Shaping a nanobody for a bacterial S4 domain protein

The target, a bacterial RNA-binding S4 domain-containing protein, poses a problem of mixed chemistry. Its binding site combines glutamates, lysines and hydrophobic side chains with long stretches of loop. Covering a charged group or an exposed backbone strips away its water, so a binder has to offer replacement partners while also fitting the greasy surface nearby.

Target sequence: MPESGKSFNFEKTVPMRTFTLSGYPYIQLNQLMKLLGLAETGGEANLEITSGHVKVNGQVELQKRKKLFPGDRVDFNSETIIIAGE

Starting nanobody: QVQLVETGGGLVQPGGSLRLSCTASGFSVRRYSMNWVRQAPGKGLEWLSGITGYGGYTYYADSVKGRFTISRDNAKNTLYLQMNSLQPDDTAVYFCAREPRGSGRGEFDYWGQGTQVTVSS

In silico complex, binder last:
């Protein structure tokens, strides 16, 4: 049995998506997660954020209504979302 | 306690198909990114496929894309791997593995015991 928690030397594809703000100046982190299906409900998104499971720009983000602007990166559950303006 | 149990392995002829199941207990597969990994005799681990938590986005290693399909049934707390067009070099022990929450680093915190798949004429 492989040992738990060890890194393995193999190539894994990680999904990456771009979210375009389409004229809005920003989107809130919890709104983004619900809109893109990274969580099924707003309550679940809030819980994942406040539990420390979501990173913004490489850092754990605990603020559920964190504003995300063009260039921001969100990482959650093996997905990466890049925020884009237009 | 977290447990993953793979079933569905066996002997199959080249060109055949198998469906593997991975039944989870102690956590909800709905919330976790889950993966299939295999180990051929005398070789290292090879990642095959993953499915993300919640939205269920699926992705595959190039070596199995088009032949293997990952899916899950949240009501049964079970992960599946449908394997088609099997060839002798698909012979391996197949594991399901869970990713830690919030990571994206390709590390797995829990593994099943594995199920043997043998493709031979």

All structures and binding effects here are computed predictions, not measurements. Residues are numbered sequentially along each chain, without an antibody numbering scheme. Mutations are always in the binder, and each mutant is built on and compared with the running best, initially the starting nanobody.

The first mutant is Y57N + E107D. Binder Tyr57, in CDR2, rests on target Pro15, and Glu107, in CDR3, on target Ser7. With these mutations, the complex is predicted to be about as stable as before. Asn57 hydrogen bonds to target Glu79 and Asp107 to target Ser7, while binder Tyr59 trades its bond with target Lys12 for one with Glu79. The gains and losses seem to cancel.

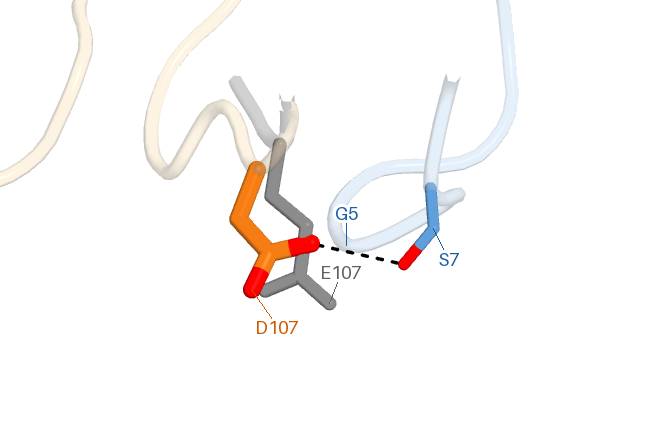
E107D beside target Gly5 and Ser7, with the old side chain gray, the new one orange and target residues blue. Each close-up shows one of several predicted models, with close polar atoms joined by dashes; only those that persist from model to model count as bonds in the text.

E99T + R101F removes two CDR3 charges. Glu99 forms a salt bridge with target Lys12 and a hydrogen bond with Ser78, while Arg101 pairs with target Glu48 and touches His53. After the change, predicted affinity is lower. Phe101 lies against target His53 and Phe76, but Thr99 hardly reaches Ser78. Aromatic packing apparently cannot repay the lost salt bridges.

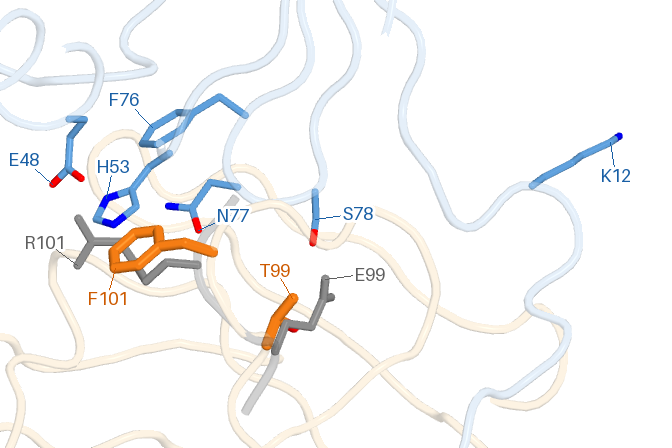
E99T + R101F among target Lys12, Glu48, His53, Phe76 and Ser78.

In R30Y + T52H + E99Q, binder Arg30 starts out paired with target Glu40 and Glu44, Thr52 against target Glu79, and Glu99 paired with target Lys12. Calculations indicate that the combination strongly disfavors complex formation. No reliable pose emerges, so lost charge pairing is a plausible cause that contacts cannot confirm.

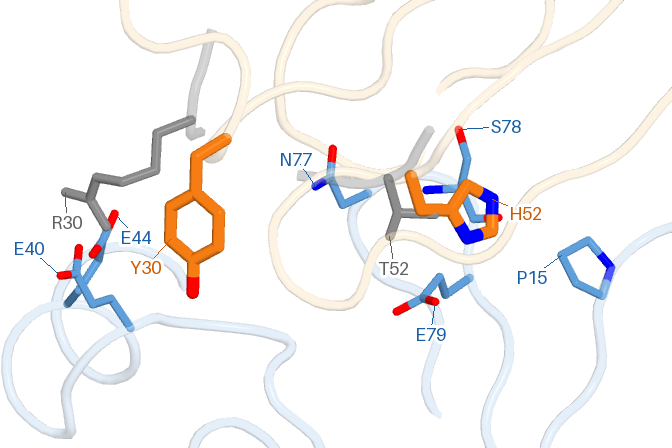
R30Y + T52H with target Pro15, Glu40, Glu44 and Glu79.

Y54K replaces a tyrosine that nestles among target Leu38, Ala39, Glu40, Glu44 and Phe76 and hydrogen bonds to Glu48. This CDR2 mutation is predicted to weaken binding greatly. The mutant cannot be placed with confidence. Lysine might seem suited to such acidic neighbors, but the site probably needs the ring's broad surface more than another charge.

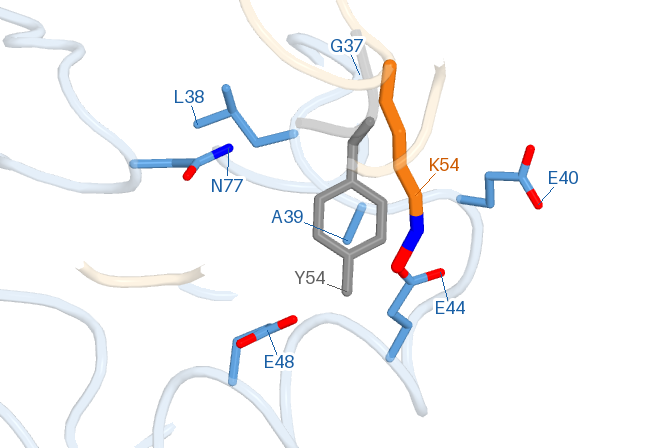
Y54K with target Leu38, Ala39, Glu40, Glu44 and Glu48.

G53T + D109L alters two lightly engaged residues: Gly53 grazes target Asn77, and Asp109 grazes target Ser4 and Gly5. The resulting complex is expected to be less stable. Thr53 now presses on Asn77, and Leu109 makes a backbone hydrogen bond with target Lys6. However, binder Arg31 loses its bond to Asn77, suggesting that the new contacts disturb existing ones.

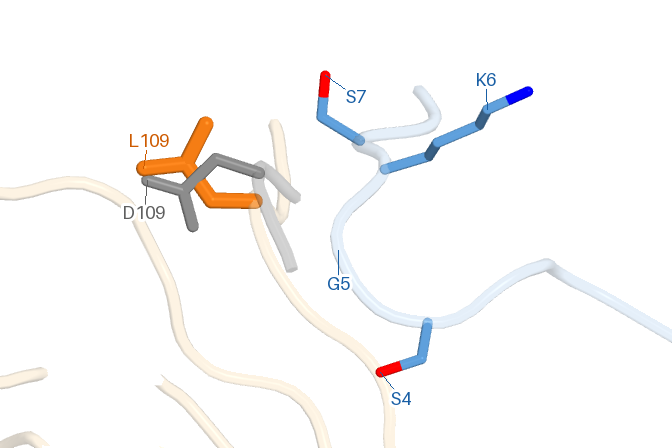
D109L alongside target Ser4, Gly5, Lys6 and Ser7.

G53E + Y54T + Y57E changes the glycine near target Asn77, the ring against target Leu38 and Phe76, and the ring on target Pro15. Afterward, modelled affinity is far lower. There is no trustworthy pose to inspect. Losing Tyr54 may again matter, as may bringing carboxylates toward an acidic patch.

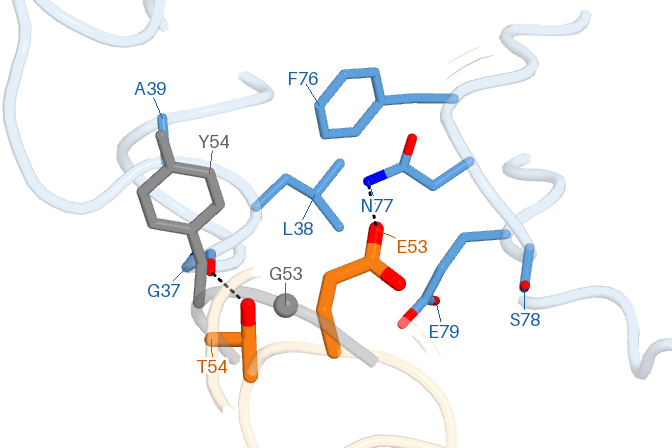
G53E + Y54T with target Leu38, Phe76, Asn77 and Glu79.

In S33A + Y57I, the original serine hydrogen bonds to the backbone of target Asn77, and the tyrosine covers target Pro15. Calculations find the pair roughly neutral toward complex formation. Ala33 bonds to Asn77 through its own backbone and Ile57 still covers Pro15, so both jobs appear to get done. Neither mutation is kept.

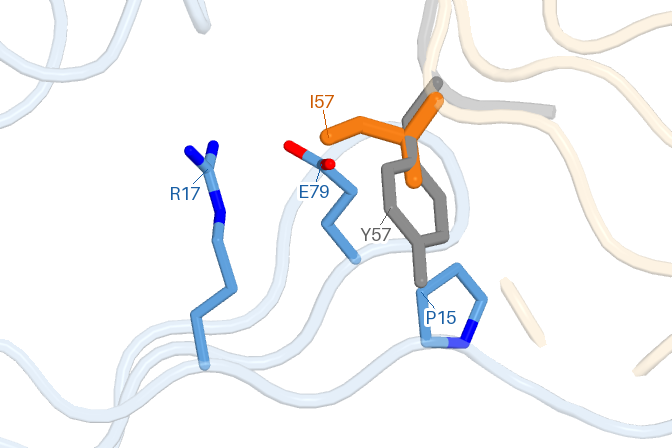
Y57I near target Pro15, Arg17 and Glu79.

R105G removes a side chain with no steady contact on the target. This CDR3 mutation is predicted to leave binding about as it is. Gly105 only brushes target Lys12 and Ser78, so little seems lost or gained. The starting nanobody remains the running best.

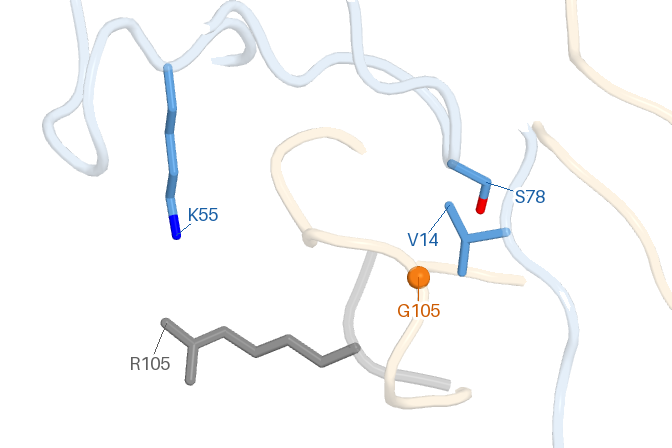
R105G with target Val14, Lys55 and Ser78.

R30I + R31F makes two CDR1 positions hydrophobic. Arg30 bridges target Glu40 and Glu44, and the Arg31 backbone bonds to target Asn77. With these mutations, the complex is predicted to be far less stable. No dependable structure results, but leaving the acidic patch without these positive partners is a likely cost.

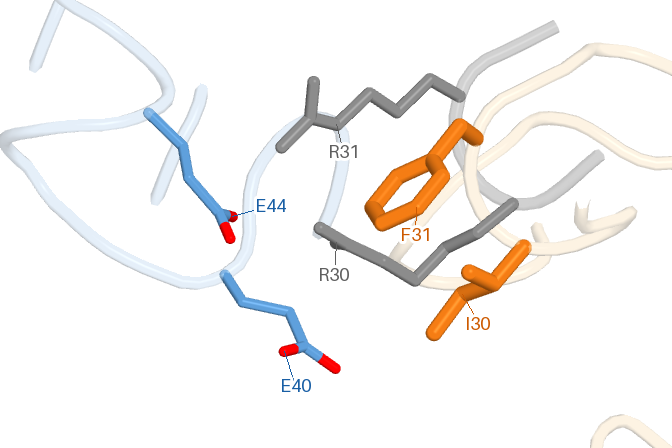
R30I + R31F beside target Glu40 and Glu44.

R105G + G106Q removes the unengaged arginine again and replaces a glycine that skims target Lys12. After both, predicted affinity is higher, and this becomes the running best. The Gly105 backbone hydrogen bonds to Lys12, while Gln106 bonds to that lysine's backbone. Since R105G alone is neutral, the glutamine likely makes the difference, though it may need the flexible glycine beside it.

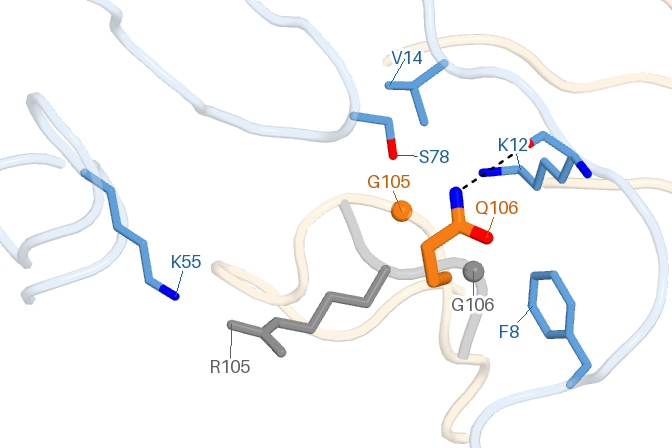
R105G + G106Q with target Phe8, Lys12, Val14 and Ser78.

S33D + E99R + D109Y replaces the serine bonded to target Asn77, the glutamate paired with target Lys12, and an aspartate whose backbone bonds to target Ser4. Calculations indicate that this strongly disfavors complex formation. Asp33 bonds to target Ser78 and Tyr109 meets target Phe10, but Arg99 merely leans on Ser78, and binder Gly105 releases Lys12. Swapping the lysine's negative partner for a positive one is the likeliest problem.

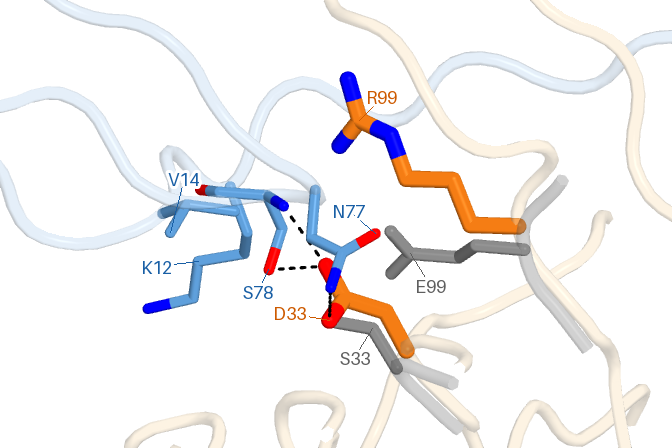
S33D + E99R with target Lys12, Asn77 and Ser78.

G55T adds a side chain to a CDR2 glycine that shares a backbone hydrogen bond with target Gly37. The mutation is predicted to strengthen binding, and it joins the running best. Thr55 gives up that bond but fits against target Leu38 and hydrogen bonds to target Glu79. With both a methyl and a hydroxyl, threonine seems well matched to this partly greasy, partly charged spot.

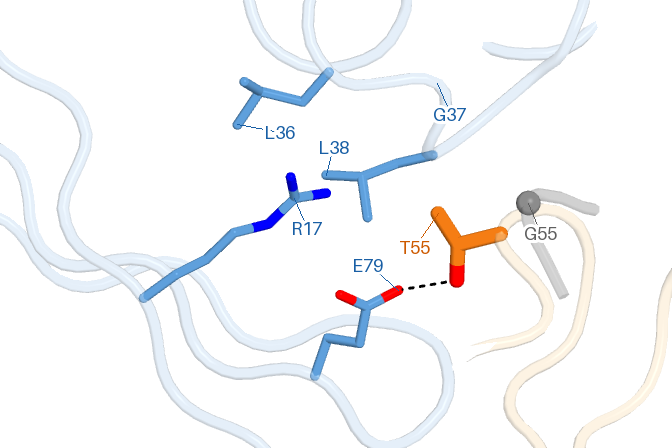
G55T among target Gly37, Leu38 and Glu79.

N35H replaces a CDR1 asparagine that hydrogen bonds to target Lys12. With histidine there, the complex is expected to be less stable. His35 makes only glancing contact with target Lys12 and Ser78. The larger ring probably cannot put an acceptor where the amide does.

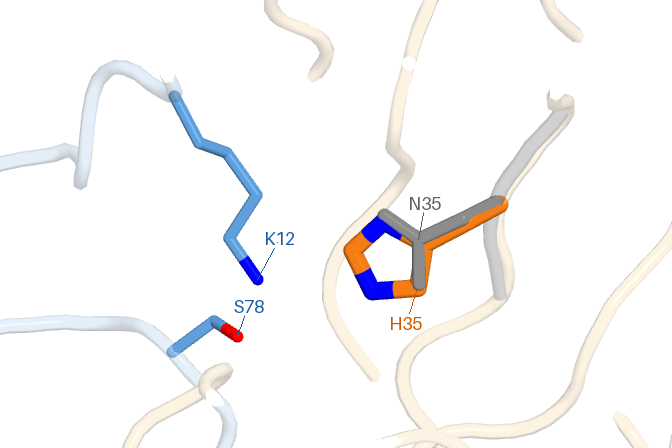
N35H near target Lys12 and Ser78.

In T52L + G105S, the threonine sits against target Pro15, Ser78 and Glu79, and the glycine backbone bonds to target Lys12. After these mutations, computed affinity is far lower. Leu52 retains only Glu79, and neither Ser105 nor binder Asn35 bonds to Lys12. Leucine may fit poorly, or serine may reshape CDR3, and their effects cannot be separated.

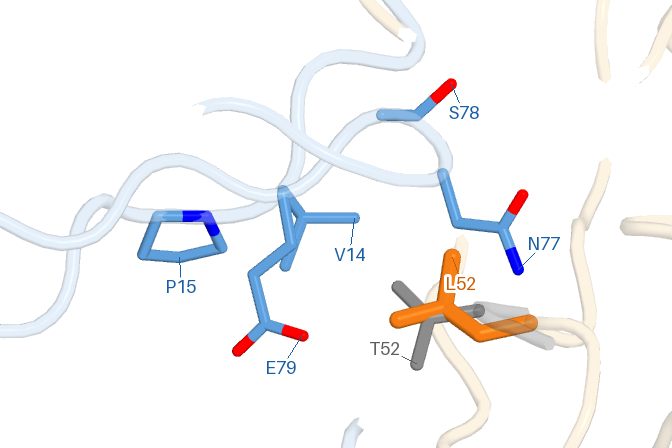
T52L with target Pro15, Ser78 and Glu79.

Y59R + G102N changes a CDR2 ring lying along target Lys12 through Pro15 and a CDR3 glycine just reaching target His53 and Lys55. Calculations indicate that the pair disfavors complex formation. Asn102 engages target Gly52, His53 and Lys55. Arg59 keeps Lys12 and bonds to the target Thr13 backbone, but no longer covers Val14 or Pro15. That lost coverage may outweigh the new polar contacts.

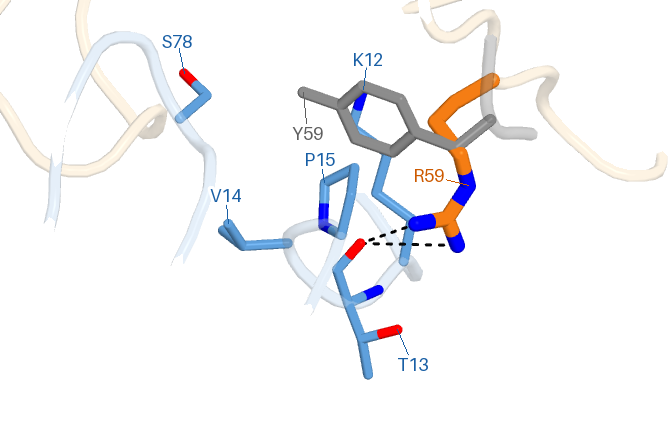
Y59R along target Lys12, Thr13, Val14 and Pro15.

G102L + G104S + Y110N alters three CDR3 residues with only faint contacts: Gly102 to target His53 and Lys55, Gly104 to target Val14, and Tyr110 to target Ser4. The trio is predicted to strengthen binding and becomes the running best. Leu102 settles onto target His53, Lys55 and Val60, while Ser104 and Asn110 stay peripheral. The added nonpolar packing is a plausible explanation, though no mutant isolates it.

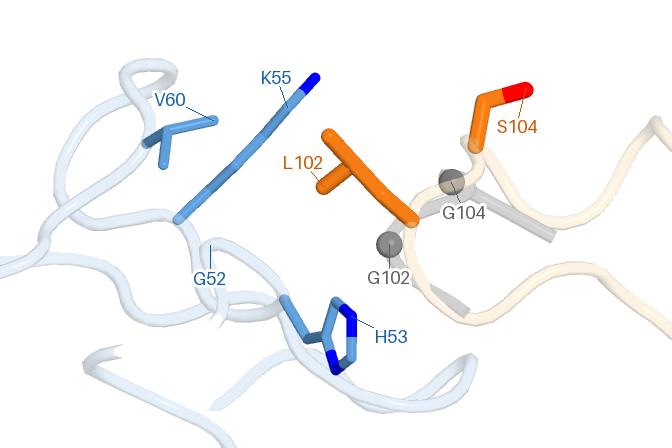
G102L + G104S with target His53, Lys55 and Val60.

T55I replaces the threonine that touches target Gly37 and Leu38 and hydrogen bonds to target Glu79. With isoleucine, the complex is predicted to be less stable. Ile55 holds on to Gly37 alone. Both side chains branch at the same carbon, so threonine's hydroxyl and smaller size are probably what suit this spot.

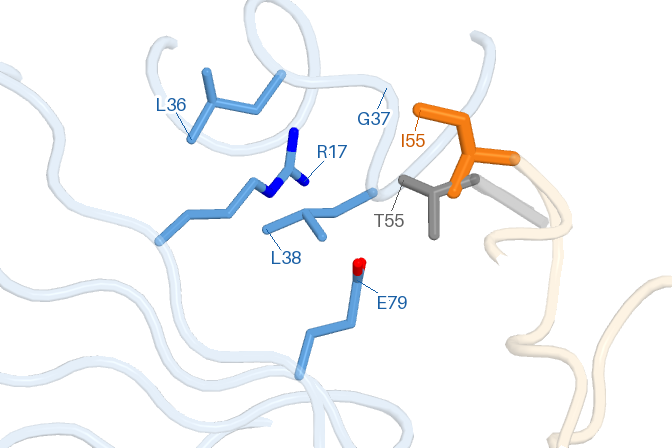
T55I among target Gly37, Leu38 and Glu79.

In R30K + G105Y + F108S, the arginine bridges target Glu40 and Glu44, the glycine bonds to target Lys12, and the phenylalanine lies on target Phe8 and Phe10 with a backbone bond to Gly5. Afterward, modelled affinity is far lower. Lys30 pairs only with Glu40, Tyr105 finds no lasting partner, and Ser108 scarcely reaches Gly5. Loosening three separate anchors likely explains the size of the drop.

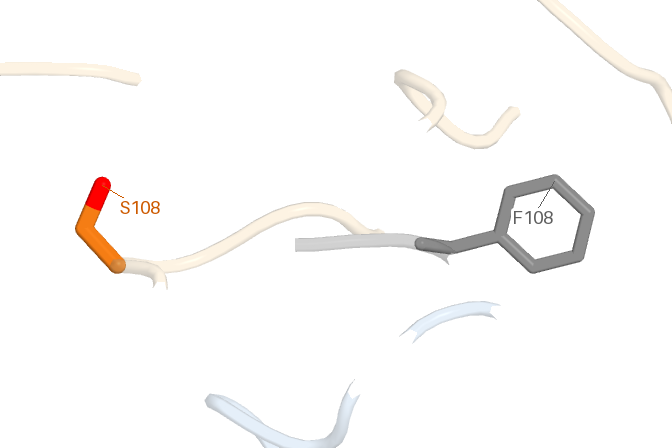
F108S, with the old binder overlaid on the new pose and no target residue close enough to draw.

T55Y + R101M + G105D replaces the threonine bonded to target Glu79, the arginine paired with target Glu48, and the glycine bonded to target Lys12. Calculations indicate that this disfavors complex formation. Tyr55 contacts target Arg17 and Gly37 instead, Met101 keeps only target His53, and Asp105 has no steady partner. Losing bonds to three charged residues probably costs more than the ring returns.

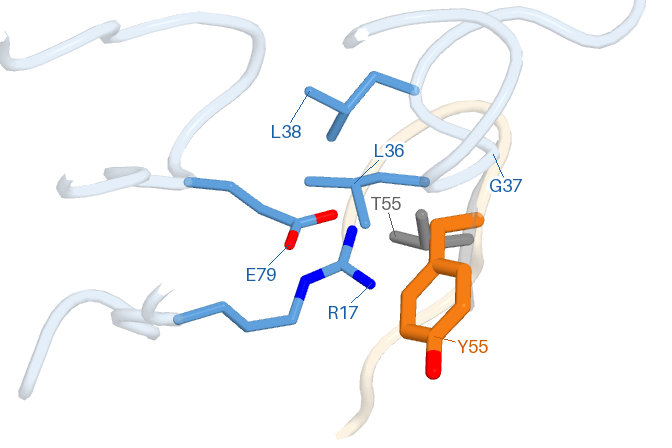
T55Y with target Arg17, Gly37, Leu38 and Glu79.

The overall best design carries G55T + G102L + G104S + R105G + G106Q + Y110N. It is predicted to bind far better than the starting nanobody, with moderate confidence in the modelled interface.

Final nanobody: QVQLVETGGGLVQPGGSLRLSCTASGFSVRRYSMNWVRQAPGKGLEWLSGITGYTGYTYYADSVKGRFTISRDNAKNTLYLQMNSLQPDDTAVYFCAREPRLSSGQEFDNWGQGTQVTVSS

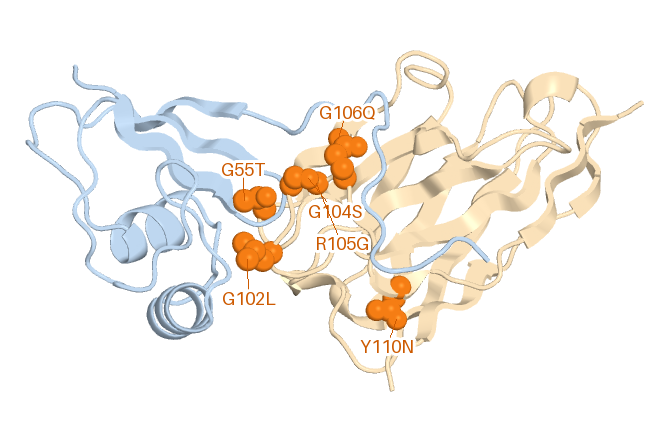
The whole final complex, with the target pale blue, the binder pale orange and side chains that differ from the start as orange spheres.

The predictions favor a binder that gives the target's charges specific partners. Arginines at binder positions 30, 31 and 101 meet target Glu40, Glu44 and Glu48. Target Lys12 is surrounded by binder Glu99, Asn35 and the Gly105 backbone, while Gln106 bonds to the backbone of that target loop. Threonine suits binder positions 52 and 55, beside target Glu79.

They also favor broad nonpolar cover: binder Tyr54 over target Leu38 and Phe76, Tyr59 along target Lys12 to Pro15, and probably Leu102 against target His53 and Val60. Binder Phe108 joins framework residues Leu45, Trp47 and Trp111 around target Phe8 and Phe10. The changes to avoid, though mostly seen in combination, are neutralizing or reversing the paired charges, removing the rings at 54, 59 or 108, and putting larger side chains at 35, 52, 55 or 105.